Interviewer: The target is tRNA dimethylallyltransferase from Bacteroidota.

Target sequence: MANFQISSLANKNIIKTLITIVGPTAIGKTALAIEVAKAYDTAIISADSRQFYREMAIGTAKPSRMELQAAPHFFIDSLSILDDYSAGDFEREALAKLDDLFSYKNVVVMVGGSGLFINAVCEGLDELPRPLPGIRESLNEQYKERGLTFIQEELKRKDPDYYQEVDIHNPQRIIRALEVYESTGKPFSFFRRDKSNPRPFQILKIGLNTERSVLYNRINKRVDLMMQQGLLEEVKMLIPYKKRPPLLTVGYAELFDYLDGKYTLEAAVDKIKQHTRQFAKRQITWFKKDNATHWFEPSQSTEIISFLTDTLK

Starting minibinder sequence: MVWNITEEEMKEALEEVKKLHPDETDWDKLYDYFHDLLEEKYADFNVYWEEIDIIIKKLVDDAL

Predicted complex (target, then binder):
Amino acid sequence: MANFQISSLANKNIIKTLITIVGPTAIGKTALAIEVAKAYDTAIISADSRQFYREMAIGTAKPSRMELQAAPHFFIDSLSILDDYSAGDFEREALAKLDDLFSYKNVVVMVGGSGLFINAVCEGLDELPRPLPGIRESLNEQYKERGLTFIQEELKRKDPDYYQEVDIHNPQRIIRALEVYESTGKPFSFFRRDKSNPRPFQILKIGLNTERSVLYNRINKRVDLMMQQGLLEEVKMLIPYKKRPPLLTVGYAELFDYLDGKYTLEAAVDKIKQHTRQFAKRQITWFKKDNATHWFEPSQSTEIISFLTDTLK
Amino acid sequence: MVWNITEEEMKEALEEVKKLHPDETDWDKLYDYFHDLLEEKYADFNVYWEEIDIIIKKLVDDAL
């Protein structure tokens, strides 16, 4: 008699878990993701939107060849800069990949610094319609003429659910919600994702952080290394595509400005360093907003593995 | 369907930041005030912060 394979039986009766590893650029997320993937004999989904693109190698600090061989990775070099790709595309494709992986794995790792793309997988994105021209201007005129109380009462009548949720002393949020109503005939709350539609897996979030000065030093040195490795030559080869959305990013945009004559090379490199440090700061701010994230230092890999073992049993 | 912040909306917010912090010359502080104000105004609306971040940074560059 043919028997079930062990992996098939295990998958039917065990809660599936996505371990999400987040943190700023240069913190060491890839190294931790590989350690965790090895500990669970599993694969890694990359949620770094800049690393999707085959043509953007040096300036995106992709995992090395040895790192890519150390565990299966998905969503690295999966696209060309010529492809159109959205966070919604990533949501669908990553969820399909997770469904496949969870058919024979109980744990999968997702690693990245792209907060919108991570949220797209973990929570999903709202499907907001495109605004109609002129409506926001009309609402702003009504606000100027009739005051905050008027737009508060309009929101209460037209979108009572959002009225109960929003800070009603924030006129821009009120006006944006009314713009959705005037554009579509439906309240903004209608288009928001239902939080009672959960993912078919548990999510466990690990965040990496360290002293700001240590992180900034790593960033500055990595930019110098990128230049030494040929980042300018990579950017020169990409000039015909410089208006493509993937190339409107730190590391590439500043060197295009240099090539256009806006800066000296030294000034452009200094701006890359400054912009990368600020990018890392905003990544920390973004991920710190999620109270469900468990924060560690990058040197605490033993503690992280122990925490995962205790939490996942 | 993306509700990104327009460059005009960003310029208006930056003018508000300049009024609140007229003597600010530190790039990092001005950027943080600006980005925080944009989040306060627009974050419920599925903003692609990574896509507009370079525009935000260039506006801060130009203001200083």

Designer: All structures and outcomes here are computed, not measured.

Interviewer: What happens when binder Asp44 goes to Gln and Glu50 to Thr?

Designer: The pair is predicted to impair binding severely. Loop residue Asp44 hydrogen-bonds to target Tyr162 and forms a salt bridge with target Arg173, while Glu50, in helix 3, hydrogen-bonds to target Ser49. With both acids neutralized, the binder cannot be placed reliably, and neither edit can be blamed alone. The start remains our reference, the design to beat.

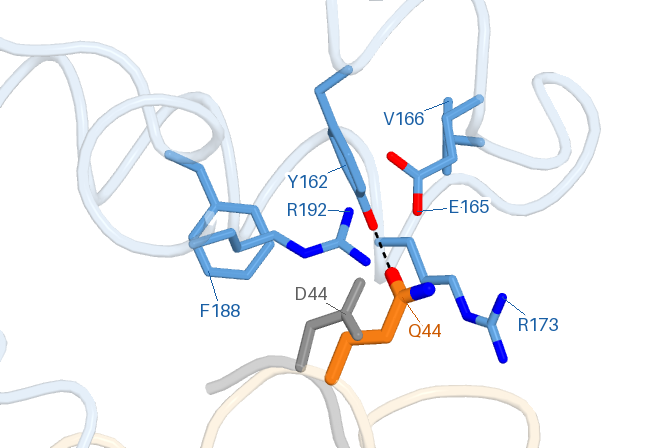
Binder Asp44 to Gln near target Tyr162, Arg173 and Arg192, with the old side chain gray, the new one orange and target residues blue. In every panel, a dashed line is a polar contact in that particular model; the text follows the consensus of the predictions, so the two can differ.

Interviewer: And binder Ile5 to Pro with Tyr48 to Asp?

Designer: This is predicted to improve binding, and both loop edits enter the reference. Position 5 only grazes the target before and after, and Asp48 rests against target Leu116 as the tyrosine does. Proline may stiffen its loop, but the contacts don't explain the gain.

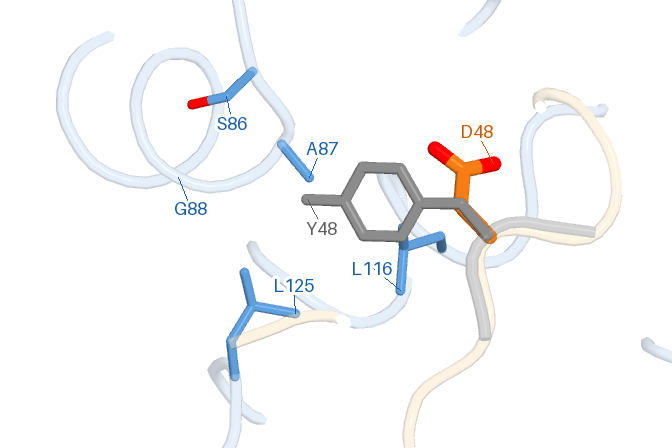
Binder Tyr48 to Asp beside target Leu116 and Leu125.

Interviewer: How about binder Glu39 to Gln and Asp48 to Ala?

Designer: Predicted binding is essentially unchanged, so the reference stays. In helix 2, Gln39 gives up salt bridges to target Arg282 and Lys289, and Ala48 hardly reaches target Leu116. Those contacts may be dispensable, or a new bridge from binder Asp44 to target Arg173 may compensate.

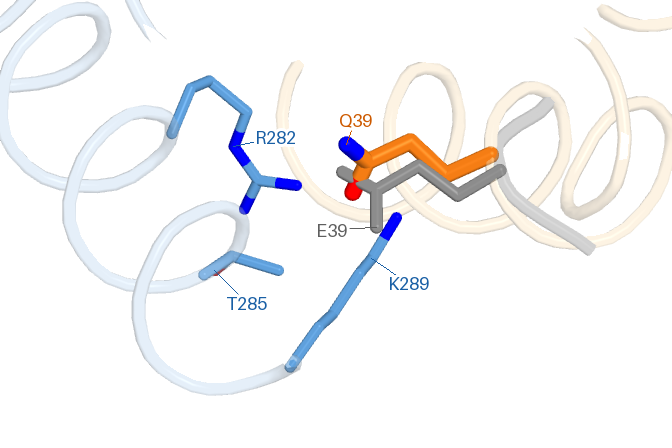
Binder Glu39 to Gln with target Arg282, Thr285 and Lys289.

Interviewer: The next round takes binder Glu40 to Leu and Asp44 to Glu.

Designer: Those edits are predicted to impair binding and are dropped. Leu40, in helix 2, keeps the backbone hydrogen bonds to target Asn170 and Arg173, but its nonpolar side chain loses the bond to that asparagine. The longer Glu44 switches its salt bridge from target Arg192 to Arg173 and approaches target Glu165, where repulsion may add to the cost.

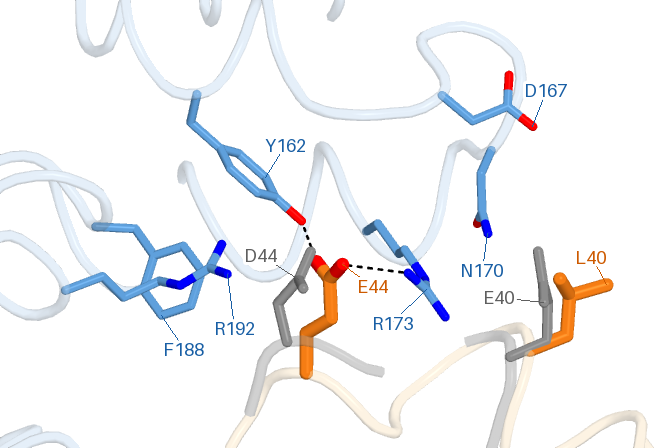
Binder Asp44 to Glu and Glu40 to Leu among target Tyr162, Asn170, Arg173 and Arg192.

Interviewer: What about binder Pro5 to Arg with Asp53 to Asn?

Designer: Together they are predicted to impair binding greatly, so neither stays. Pro5 brushes target Arg136, and Asp53, in helix 3, skims target Phe279. An arginine near another could be repelled, but the variant has no trustworthy placement to confirm that.

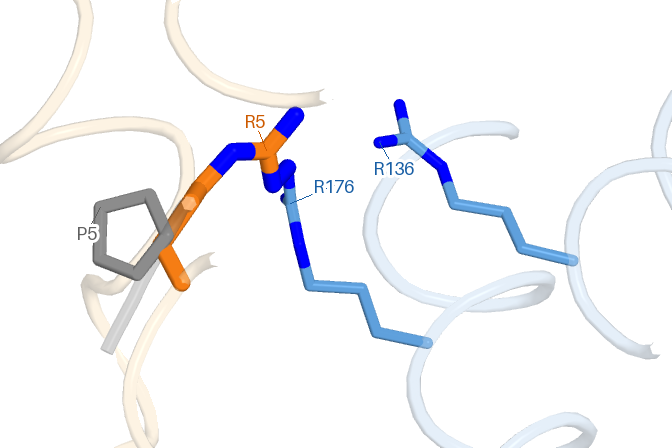
Binder Pro5 to Arg near target Arg136 and Arg176.

Interviewer: And binder Trp27 to Tyr with Asp53 to His?

Designer: This pair is predicted to improve binding greatly and becomes the reference. Tyr27, in helix 2, keeps contact with target Gln274, loses target His275 and hydrogen-bonds to target Gln278. His53 lies against target Gln278 and Arg282 and hydrogen-bonds to the arginine, so a nearly idle position now participates. That plausibly helps, but the binder also shifts, bringing its Asp28 to target Gln274 and Arg277, and the credit can't be divided.

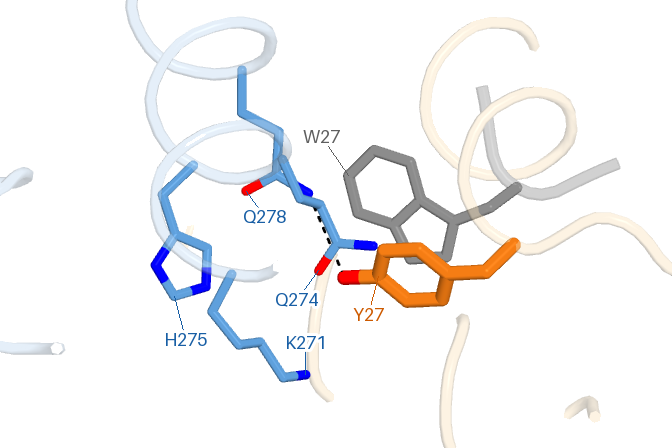
Binder Trp27 to Tyr beside target Gln274, His275 and Gln278.

Interviewer: What follows from binder Tyr27 to Asn and Glu39 to Ser?

Designer: They are predicted to impair binding sharply, and the reference holds. Asn27 hydrogen-bonds to target Gln274 but loses the ring's packing and the bond to target Gln278. Ser39 scarcely reaches target Thr285, which Glu39 hydrogen-bonds to in the reference. Both replacements may be too short to cover this target helix.

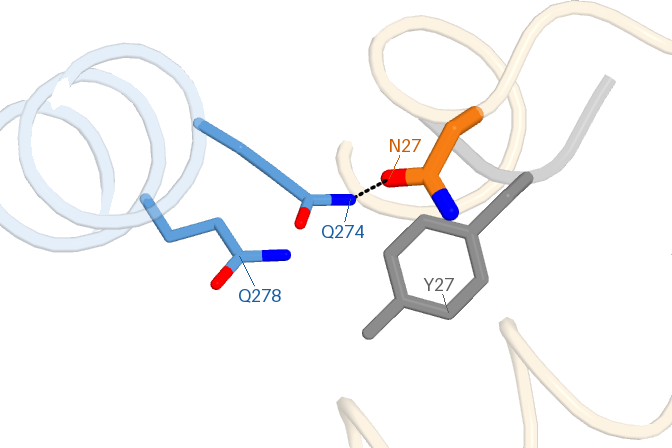
Binder Tyr27 to Asn with target Gln274 and Gln278.

Interviewer: Take binder Asp36 to Tyr and Tyr42 to His.

Designer: These helix 2 edits are predicted to impair binding heavily and are discarded. His42 preserves the hydrogen bond to target Arg176. Tyr36, however, forfeits salt bridges to target Arg212 and Lys281 without finding a stable partner, and the binder shifts. Removing an acid from this basic patch is the likelier cause, though it isn't tested alone.

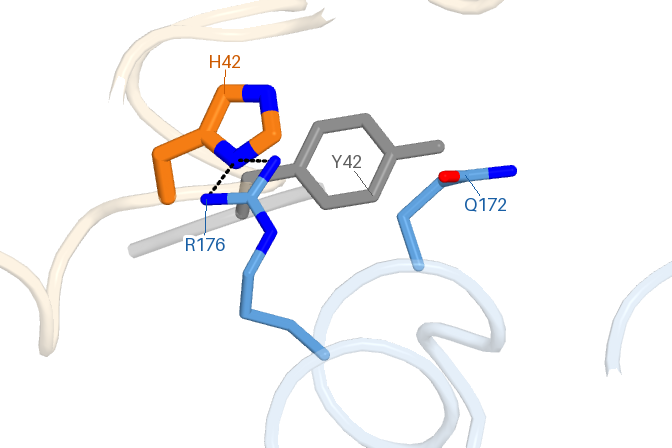
Binder Tyr42 to His near target Gln172 and Arg176.

Interviewer: What about binder Asp28 to Trp and Asp44 to Phe?

Designer: The combination is predicted to impair binding severely, leaving the reference in place. Asp28 bonds with target Gln274 and Arg277, and Asp44 with target Tyr162 and Arg173. Bulky, uncharged rings cannot replace the salt bridges to those arginines, which may be why no dependable binding arrangement emerges.

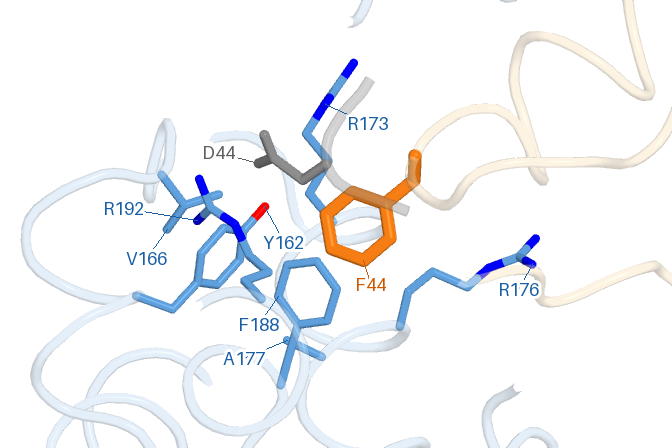
Binder Asp44 to Phe among target Tyr162, Arg173 and Phe188.

Interviewer: And in the binder's opening loop, Val2 to Tyr with Asn4 to Glu?

Designer: That is predicted to impair binding greatly, so neither is kept. Val2 sits against target Leu128, and Asn4 makes a backbone hydrogen bond to target Arg136. Larger side chains might disturb this fit, but the variant's position is too uncertain to say.

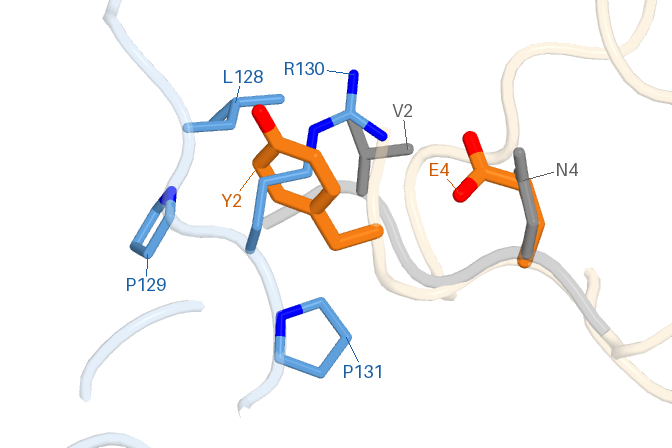
Binder Val2 to Tyr and Asn4 to Glu, laid onto the reference pose near target Leu128, Pro129, Arg130 and Pro131.

Interviewer: This round takes binder Tyr27 to Trp and Lys57 to Ser.

Designer: It is predicted to improve binding, and both edits carry forward. The broader Trp27 spans target Gln274, His275 and Gln278. Ser57, in helix 3, rests against target His275 in place of the lysine's hydrogen bond. The binder shifts, its Met1 pairing backbones with target Asp126 and its Trp3 meeting target Leu128. Since tryptophan returns in a better design, the earlier gain may owe more to His53 than to Tyr27.

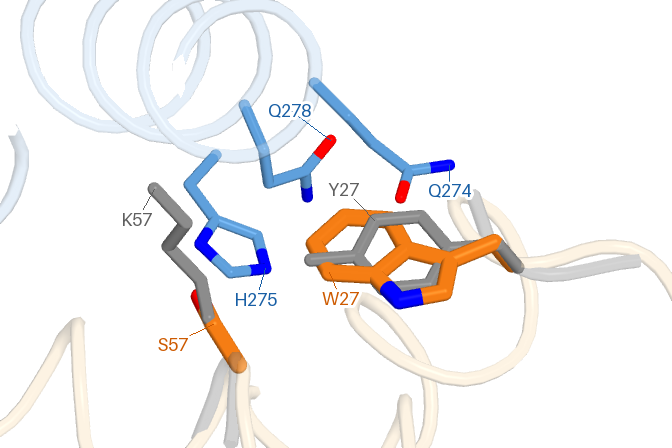
Binder Tyr27 to Trp and Lys57 to Ser near target Gln274, His275 and Gln278, with the old binder laid onto the new pose.

Interviewer: How about binder Asp44 to Gly and Phe45 to Ala?

Designer: Predicted binding stays about level, and the reference stands. The trimmed loop loses target Tyr162, Phe188 and Arg192, but holds target Arg176 through Gly44's backbone and Ala45's packing. Binder Trp3 also gains a hydrogen bond to target Glu179, so rearranged contacts may offset the losses.

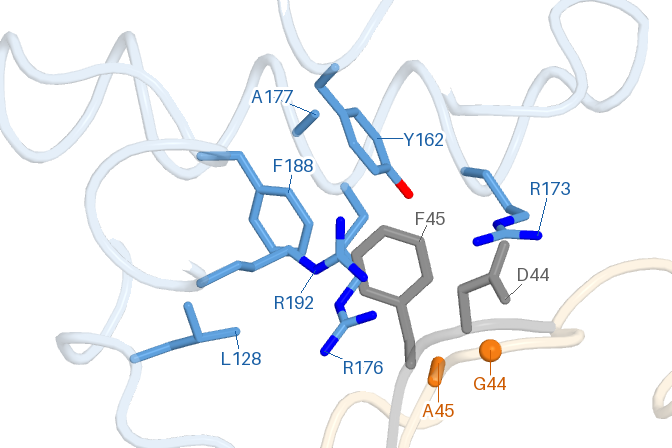
Binder Asp44 to Gly and Phe45 to Ala among target Tyr162, Arg176, Phe188 and Arg192.

Interviewer: And binder Pro5 to Ala with Glu9 to Phe?

Designer: The pair is predicted to impair binding and is set aside. Ala5 loses a faint contact with target Arg136. In helix 1, Phe9 exchanges salt bridges to target Arg136 and Arg176 for contact with target Gln172. Binder Met1 and Trp3 lose contacts too, perhaps because their loop loosens without proline.

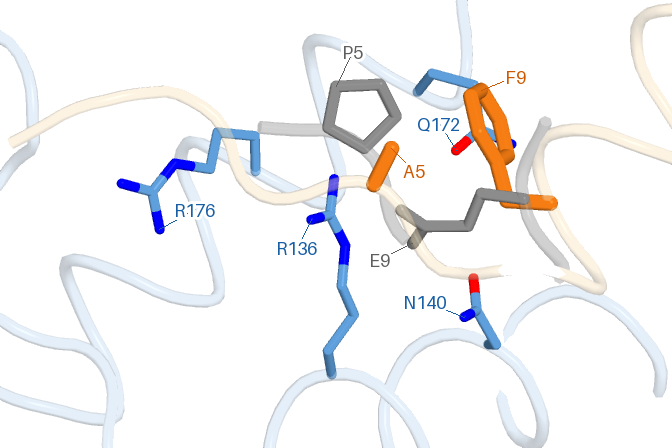
Binder Glu9 to Phe and Pro5 to Ala near target Arg136, Gln172 and Arg176.

Interviewer: What about binder Glu9 to Leu and Asp44 to Met?

Designer: Binding is predicted to remain much the same, so the reference is retained. Leu9 also loses the salt bridges, while Met44 trades polar bonds for packing against target Arg176, Val180 and Phe188. Either the bridges matter little or the flexible, nonpolar methionine makes up for them.

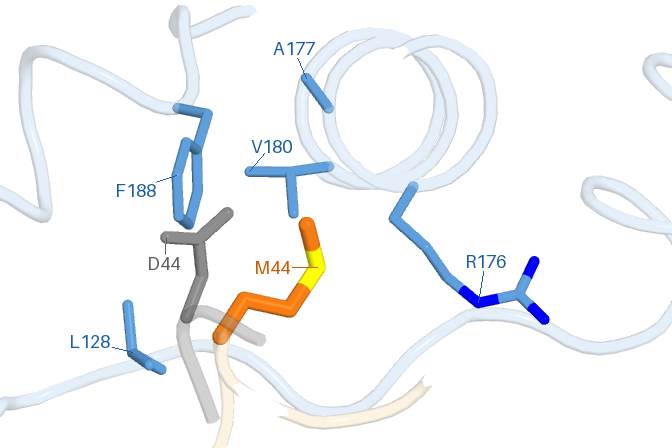
Binder Asp44 to Met near target Arg176, Val180 and Phe188, with the old binder laid onto the new pose.

Interviewer: Which design comes out best overall?

Designer: The one carrying Ile5 to Pro, Tyr48 to Asp, Asp53 to His and Lys57 to Ser, with Trp27 restored. It is predicted to bind far better than the start.

Final sequence: MVWNPTEEEMKEALEEVKKLHPDETDWDKLYDYFHDLLEEKYADFNVDWEEIHIIISKLVDDAL

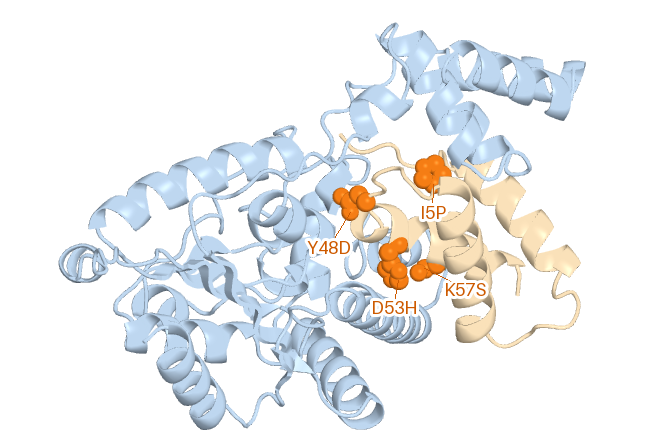
The whole final complex, with the target pale blue, the binder pale orange and side chains that differ from the start as orange spheres.

Interviewer: So what does this target want from a binder?

Designer: The predictions favor covering the target helix from Gln274 to Arg282 with an aromatic ring at binder position 27 and histidine at 53, alongside binder acids at 32 and 36 facing target Lys281 and Arg282. They also favor an opening loop with Pro5, where binder Met1 and Trp3 settle around target Leu128.

Binder position 44 is less settled: glycine and methionine appear in neutral pairs, and glutamine, glutamate and phenylalanine in losing ones, leaving aspartate a reasonable choice. Because every edit has a partner, these preferences are inferences. Within that limit, the predictions argue against a small side chain at binder position 27, bulkier residues in the opening loop, and aromatic rings in place of acids that face the target's arginines and lysines.